User: What is the target?

Expert: A VapC family toxin from a type II toxin-antitoxin system in Nitrospira.

User: Here are the sequences.

Target: MTGLDTKVLVRYLVQDAPAKSKAATQLIEKQCSQENPGFLNHLVLCETLWILEGCYRQTKETLVKTIEHVLRVAQLRVEDPQLVWQALDDYRKSRADFADHLLSRMNGGHDCTTTVTFDRDAGKSPGFSLLQ

Starting binder, an 84-residue minibinder: MKKDIEKYAKRFQNVLEFAFEYAKDLKEQLKETSKSSEEYSELLEQYKQSKKFLKSLLKNYEKFFDDDFIDKKLVKEIKKFLNN

What is the site like?

Expert: It is mostly helical, with the target's nonpolar V10, W50, I51, C55 and Y56 alongside charged K7, R11, D16, K20, E47 and R57. All structures and outcomes here are computed, not measured.

User: Is S36G in the binder a good or bad idea for binding?

Expert: Neither; predicted binding holds steady. Neither residue makes lasting target contact from this loop, and the start remains the running best.

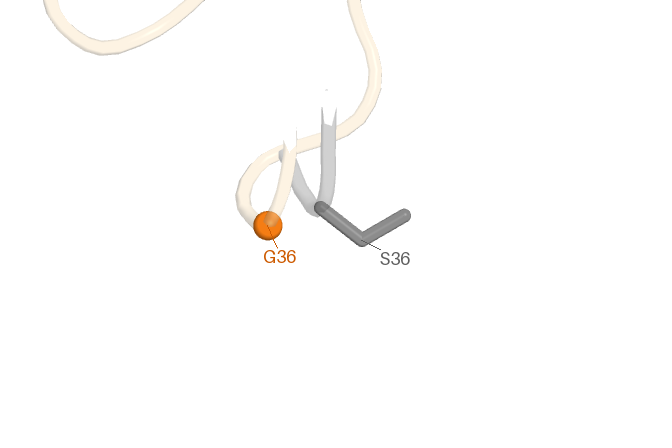
S36G, with no target residue near enough to draw; close-ups show old side chains gray, new ones orange and target residues blue. Only one of the repeated predictions is pictured each time, with dashes for its possible hydrogen bonds; the description keeps to bonds found in a majority of the models.

User: Does binding survive R11I, Y22F and F53L intact?

Expert: No, it is predicted to weaken sharply, with no reliable pose. On helix 1, the substitutions remove the charge pairing with the target's D5 and E47 and the hydroxyl of a tyrosine that hydrogen-bonds to its C55 backbone. Helix 2 loses a ring lying against the target's W50, G54 and C55. Any of these could matter.

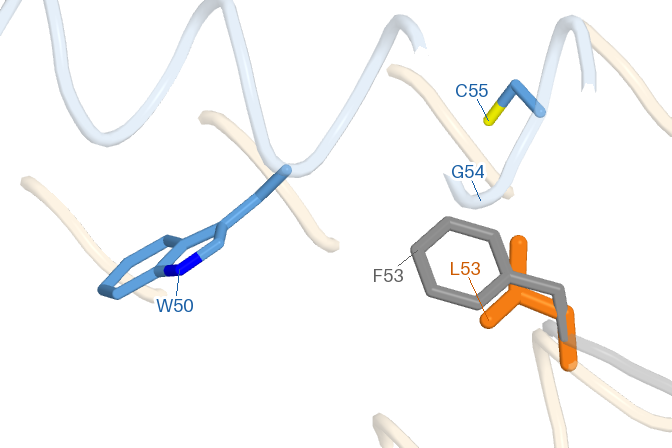
F53L beside the target's W50, G54 and C55.

User: Up, down or flat for Y22Q alone?

Expert: Down, in the prediction. Glutamine hydrogen-bonds to the target's R11 and D16 and still touches Y56, but loses both the packing and the backbone bond at C55. New polar contacts apparently cannot replace the ring's fit.

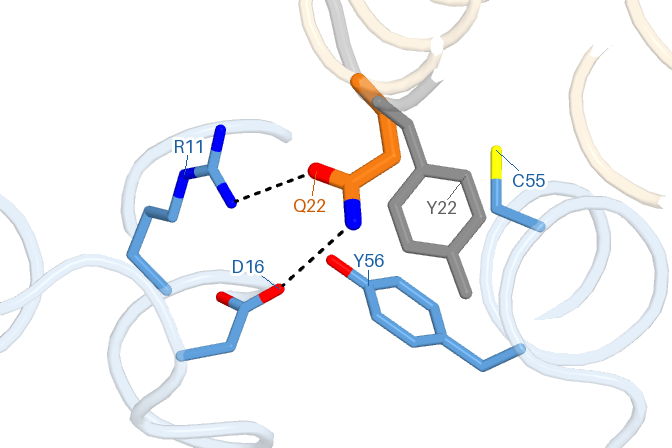
Y22Q with the target's R11, D16, C55 and Y56.

User: What happens with E45D and Q49N?

Expert: Predicted binding improves, giving a new running best. Both helix 2 side chains shorten. Binder D45 forms a salt bridge to the target's R57 that glutamate did not, as does binder E42 now. Binder N49 keeps the packing on that arginine and adds a hydrogen bond to the target's G54 backbone. Shorter reach may suit this edge, though the credit cannot be divided.

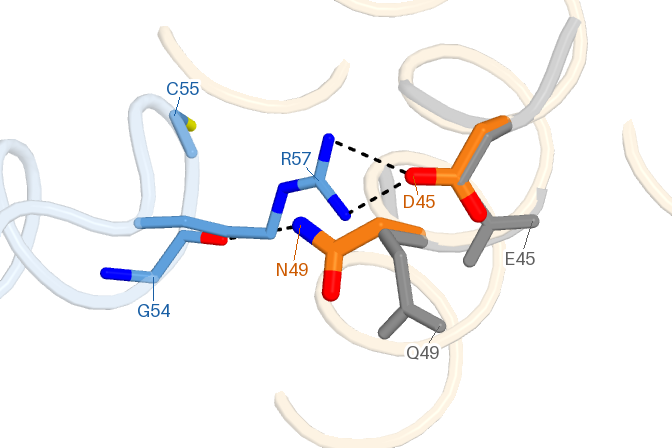
Q49N and E45D near the target's G54, C55 and R57.

User: Tag D25E: better, worse or tie.

Expert: Better, as modelled, so it joins the running best. The helix 1 aspartate has no stable contact, while the longer glutamate reaches the target's R11 and K20. Those salt bridges seem to outweigh its closeness to the target's acidic D16 and the loss of three links: binder R11 to target D5, binder Y22 to the target's C55 backbone, and binder E42 to target R57.

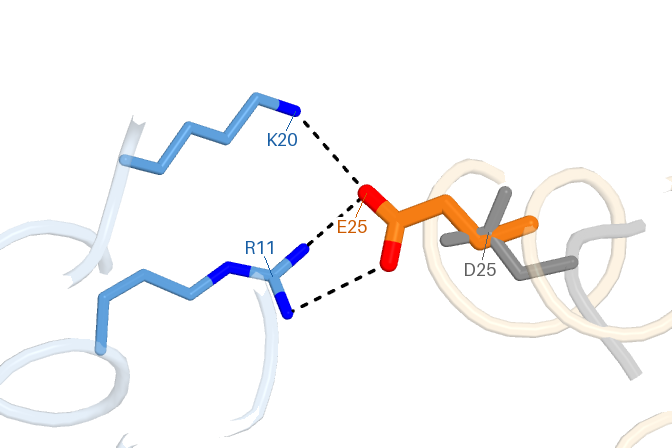
D25E with the target's R11 and K20.

User: Do Y22R and Q46K make a weaker or stronger partner?

Expert: Weaker, the prediction suggests. Arginine retains packing on the target's C55 and Y56, adding a C55 backbone bond and a D16 salt bridge. On helix 2, position 46 loses its faint touch on the target's R57, and the bonds from binder D45 and N49 vanish, which may offset those gains.

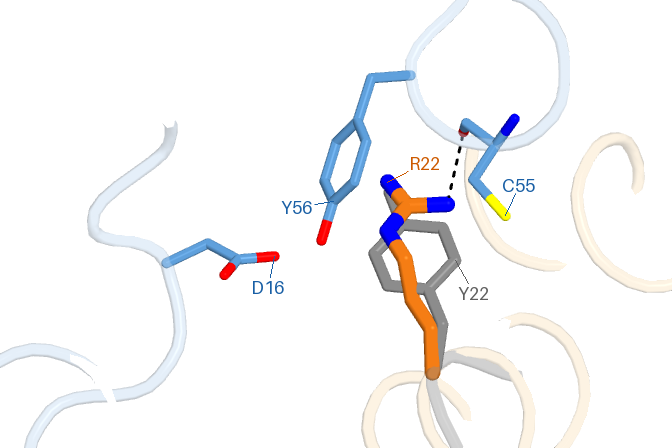
Y22R with the target's D16, C55 and Y56.

User: Are E25L and N49E a good or bad idea?

Expert: Bad; predicted affinity drops steeply. Leucine cannot pair with the target's R11 and K20. Binder E49 gains a salt bridge to the target's R57 but gives up the G54 backbone bond, while binder D45 and E21 lose their bridges to target R57 and K20. The net loss of charge pairing is a likely cause.

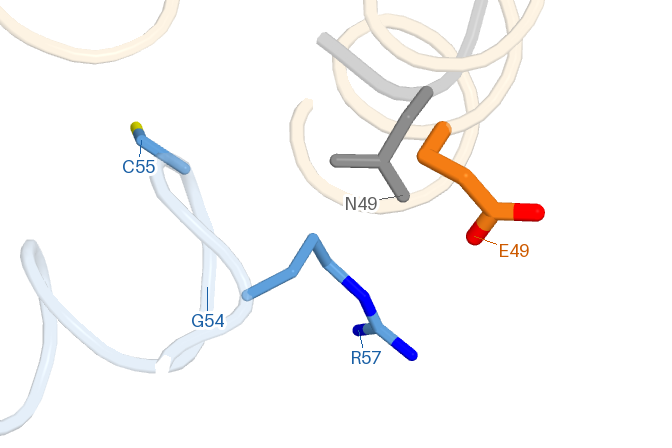
N49E near the target's G54, C55 and R57.

User: Does binding survive F18L with Y22F?

Expert: No, modelled binding falls drastically, and no dependable pose emerges. Binder F18, on helix 1, nestles among the target's K7, V10, R11, I51, C55 and Y56. Leucine probably underfills that space, though the missing hydroxyl at binder position 22 may contribute.

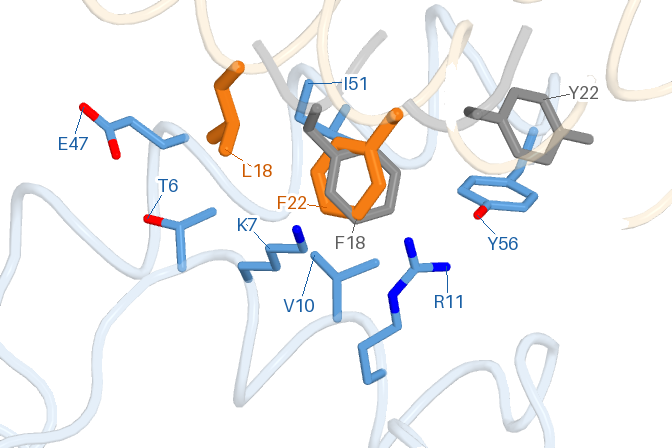
F18L and Y22F amid the target's K7, V10, R11, I51 and Y56.

User: Up, down or flat for Y22S, E25V and L57M?

Expert: Far down, by prediction, with the binder's placement uncertain. The substitutions remove the ring on the target's C55 and Y56 and the acid between its R11 and K20, and alter a helix 2 contact with its W50. Their effects cannot be separated.

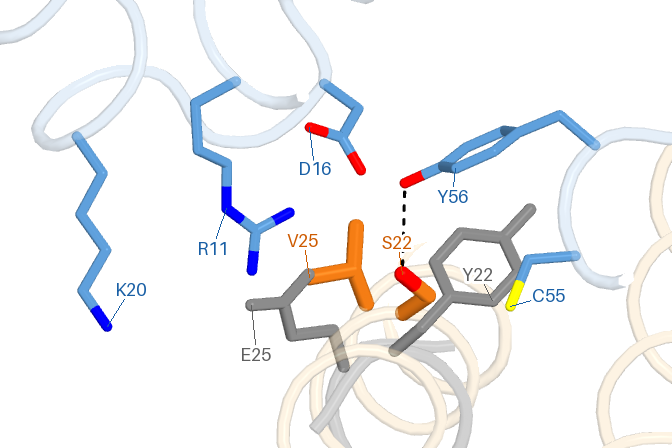
Y22S and E25V near the target's R11, D16, K20, C55 and Y56.

User: What happens with E25L and F53Q?

Expert: Binding is expected to get much weaker, and no trustworthy pose results. A nonpolar residue replaces the acid facing two target bases, and a polar one replaces the ring on the target's W50, G54 and C55. Both look chemically mismatched.

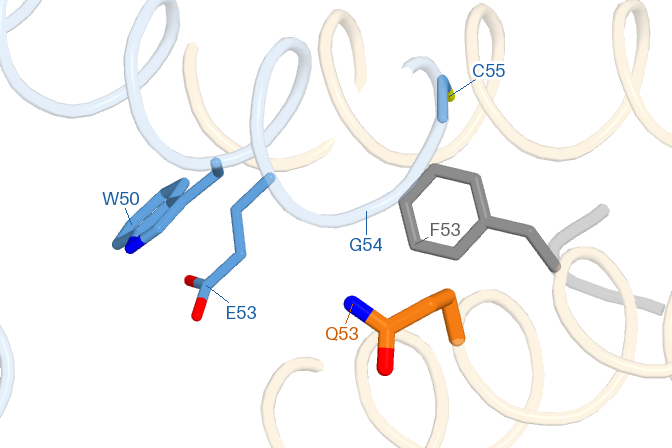
F53Q by the target's W50, E53, G54 and C55.

User: Better, worse or tie for F12I with Y22I?

Expert: Worse, as computed. On helix 1, isoleucine 12 only grazes the target's W50, where phenylalanine packs. Binder I22 still meets the target's C55 and Y56, but binder F18 loses both. Branched side chains may fill this surface less well than rings.

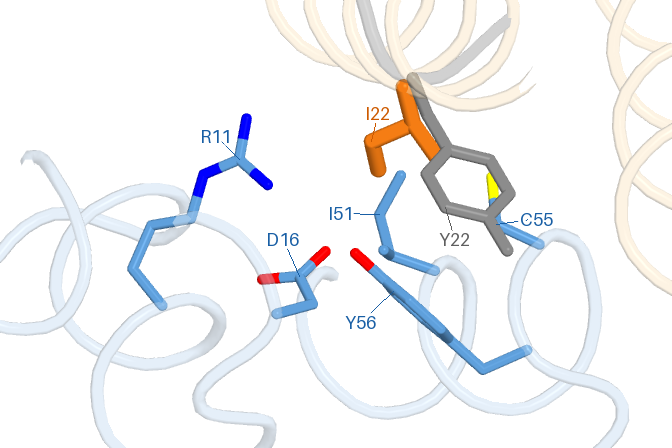
Y22I with the target's R11, D16, I51, C55 and Y56.

User: Is the binder's R11K variant a weaker or stronger partner?

Expert: Weaker, it appears from the prediction. Both residues are positive and rest against the target's L43 and E47, so the contacts do not explain the drop.

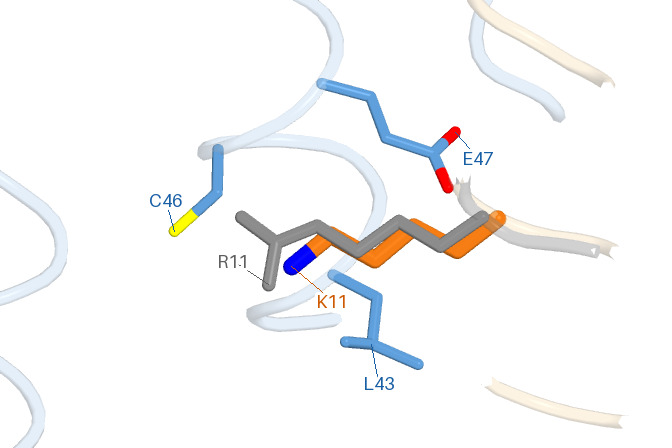
R11K beside the target's L43, C46 and E47.

User: Good or bad idea: K3E, Q46K and N49H?

Expert: Good; predicted affinity rises, and all three enter the running best. Position 3, on helix 1, stays clear of the target, and position 46 still just brushes its R57. Histidine, like asparagine, bonds to the target's G54 backbone and packs on R57. With so little changed, the contacts leave the gain unexplained.

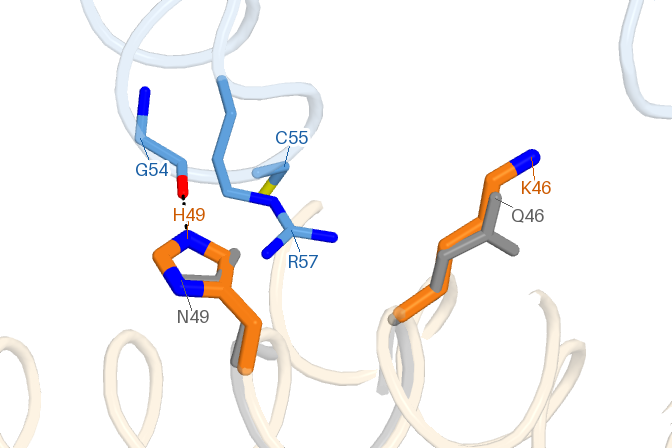
N49H and Q46K near the target's G54, C55 and R57.

User: Does binding survive F12Y, Y22R and H49N?

Expert: No, it weakens greatly in the prediction. Binder Y12 still packs on the target's W50, and binder R22 keeps its C55 and Y56 contacts while adding a C55 backbone bond. However, binder N49 misses the target's G54 backbone and binder D45 loses the target's R57, so a looser helix 2 may be partly responsible.

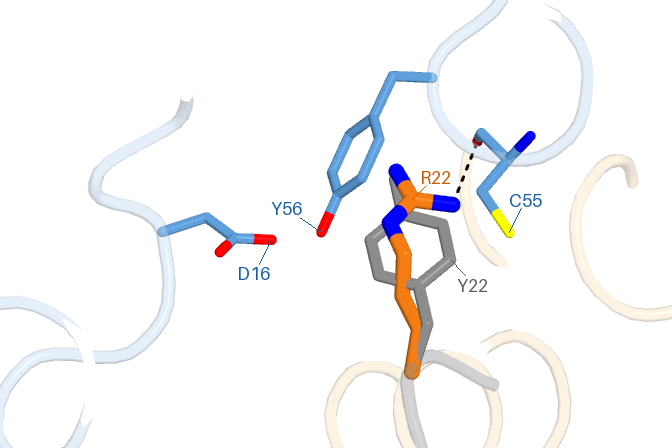
Y22R against the target's D16, C55 and Y56.

User: Up, down or flat for N14R, E25Q and D45H?

Expert: Sharply down, as modelled. On helix 1, arginine turns a marginal touch on the target's E47 into a salt bridge. But glutamine trades the bridges to the target's R11 and K20 for hydrogen bonds to R11 and D16, and histidine lets go of its R57. Losing both acids probably costs more than the arginine returns.

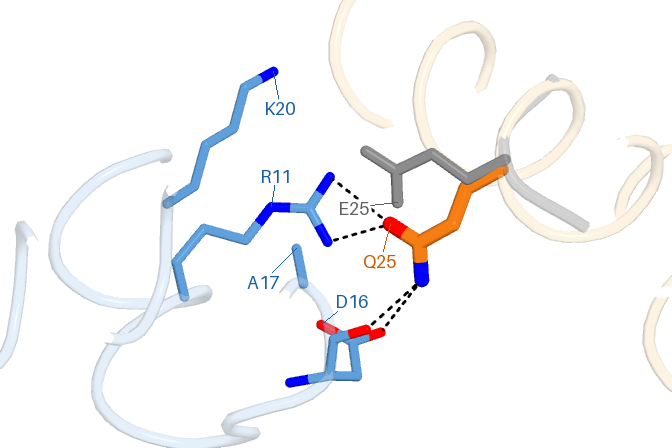
E25Q with the target's R11, D16, A17 and K20.

User: What happens with N14D, Y22R and H49N?

Expert: Predicted binding gets far weaker. Aspartate puts negative charge near the target's E47, presumably repelling it, and asparagine again lacks the bond to its G54 backbone. Arginine pairs with the target's D16 and bonds to its C55 backbone, apparently without compensating.

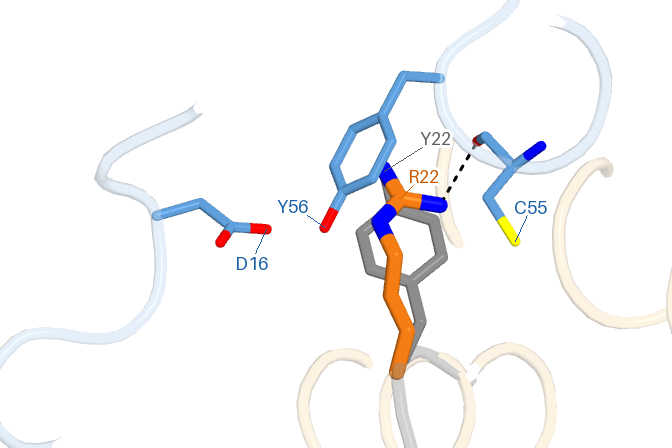
Y22R near the target's D16, C55 and Y56.

User: Better, worse or tie for F18Y, E21R and E25R?

Expert: Worse, by prediction. Tyrosine preserves the ring's packing and adds hydrogen bonds to the target's R11 and Y56. The helix 1 arginines forfeit salt bridges to the target's R11 and K20 and sit near its positive K7 and R11. That reversal plausibly dominates, although binder R25 gains the target's D16 and Y56.

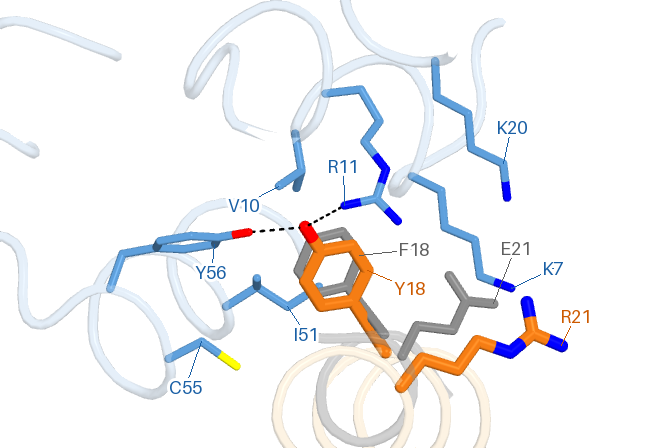
F18Y and E21R among the target's K7, V10, R11, K20, I51, C55 and Y56.

User: Which design is best overall?

Expert: The one carrying K3E, D25E, E45D, Q46K and Q49H, predicted to bind far better than the start, with a confidently modelled interface.

Its sequence: MKEDIEKYAKRFQNVLEFAFEYAKELKEQLKETSKSSEEYSELLDKYKHSKKFLKSLLKNYEKFFDDDFIDKKLVKEIKKFLNN

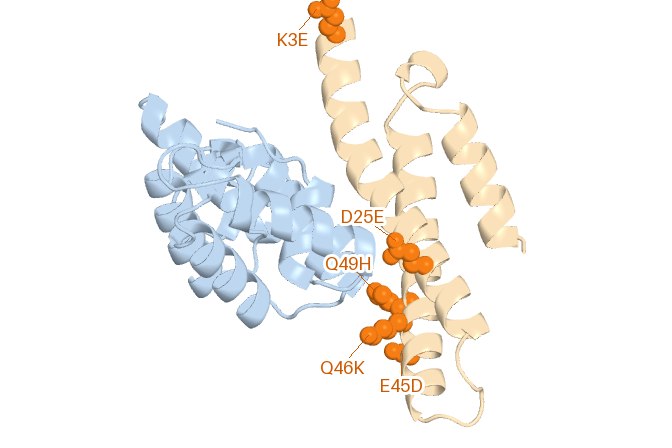
The final complex, with the target pale blue, the binder pale orange and side chains differing from the start as orange spheres.

User: What does this target want from a binder?

Expert: The predictions favor a nonpolar core edged with matched charges. In the core, binder F18 sits against the target's V10, I51 and Y56, binder Y22 and F53 cover its C55 region, and binder F12, V15 and L57 meet its W50.

Around that, they favor acids at binder positions 17, 21, 25 and 45, facing the target's K7, K20, R11 and R57, with glutamate's reach at 25. Arginine is preferred to lysine at binder position 11, by the target's E47, and binder H49 supplies a hydrogen bond to the target's G54 backbone.

They disfavor replacing the core rings with nonaromatic side chains, neutralizing or reversing those acids, and placing an acid beside the target's E47, though most of that evidence comes from combined substitutions.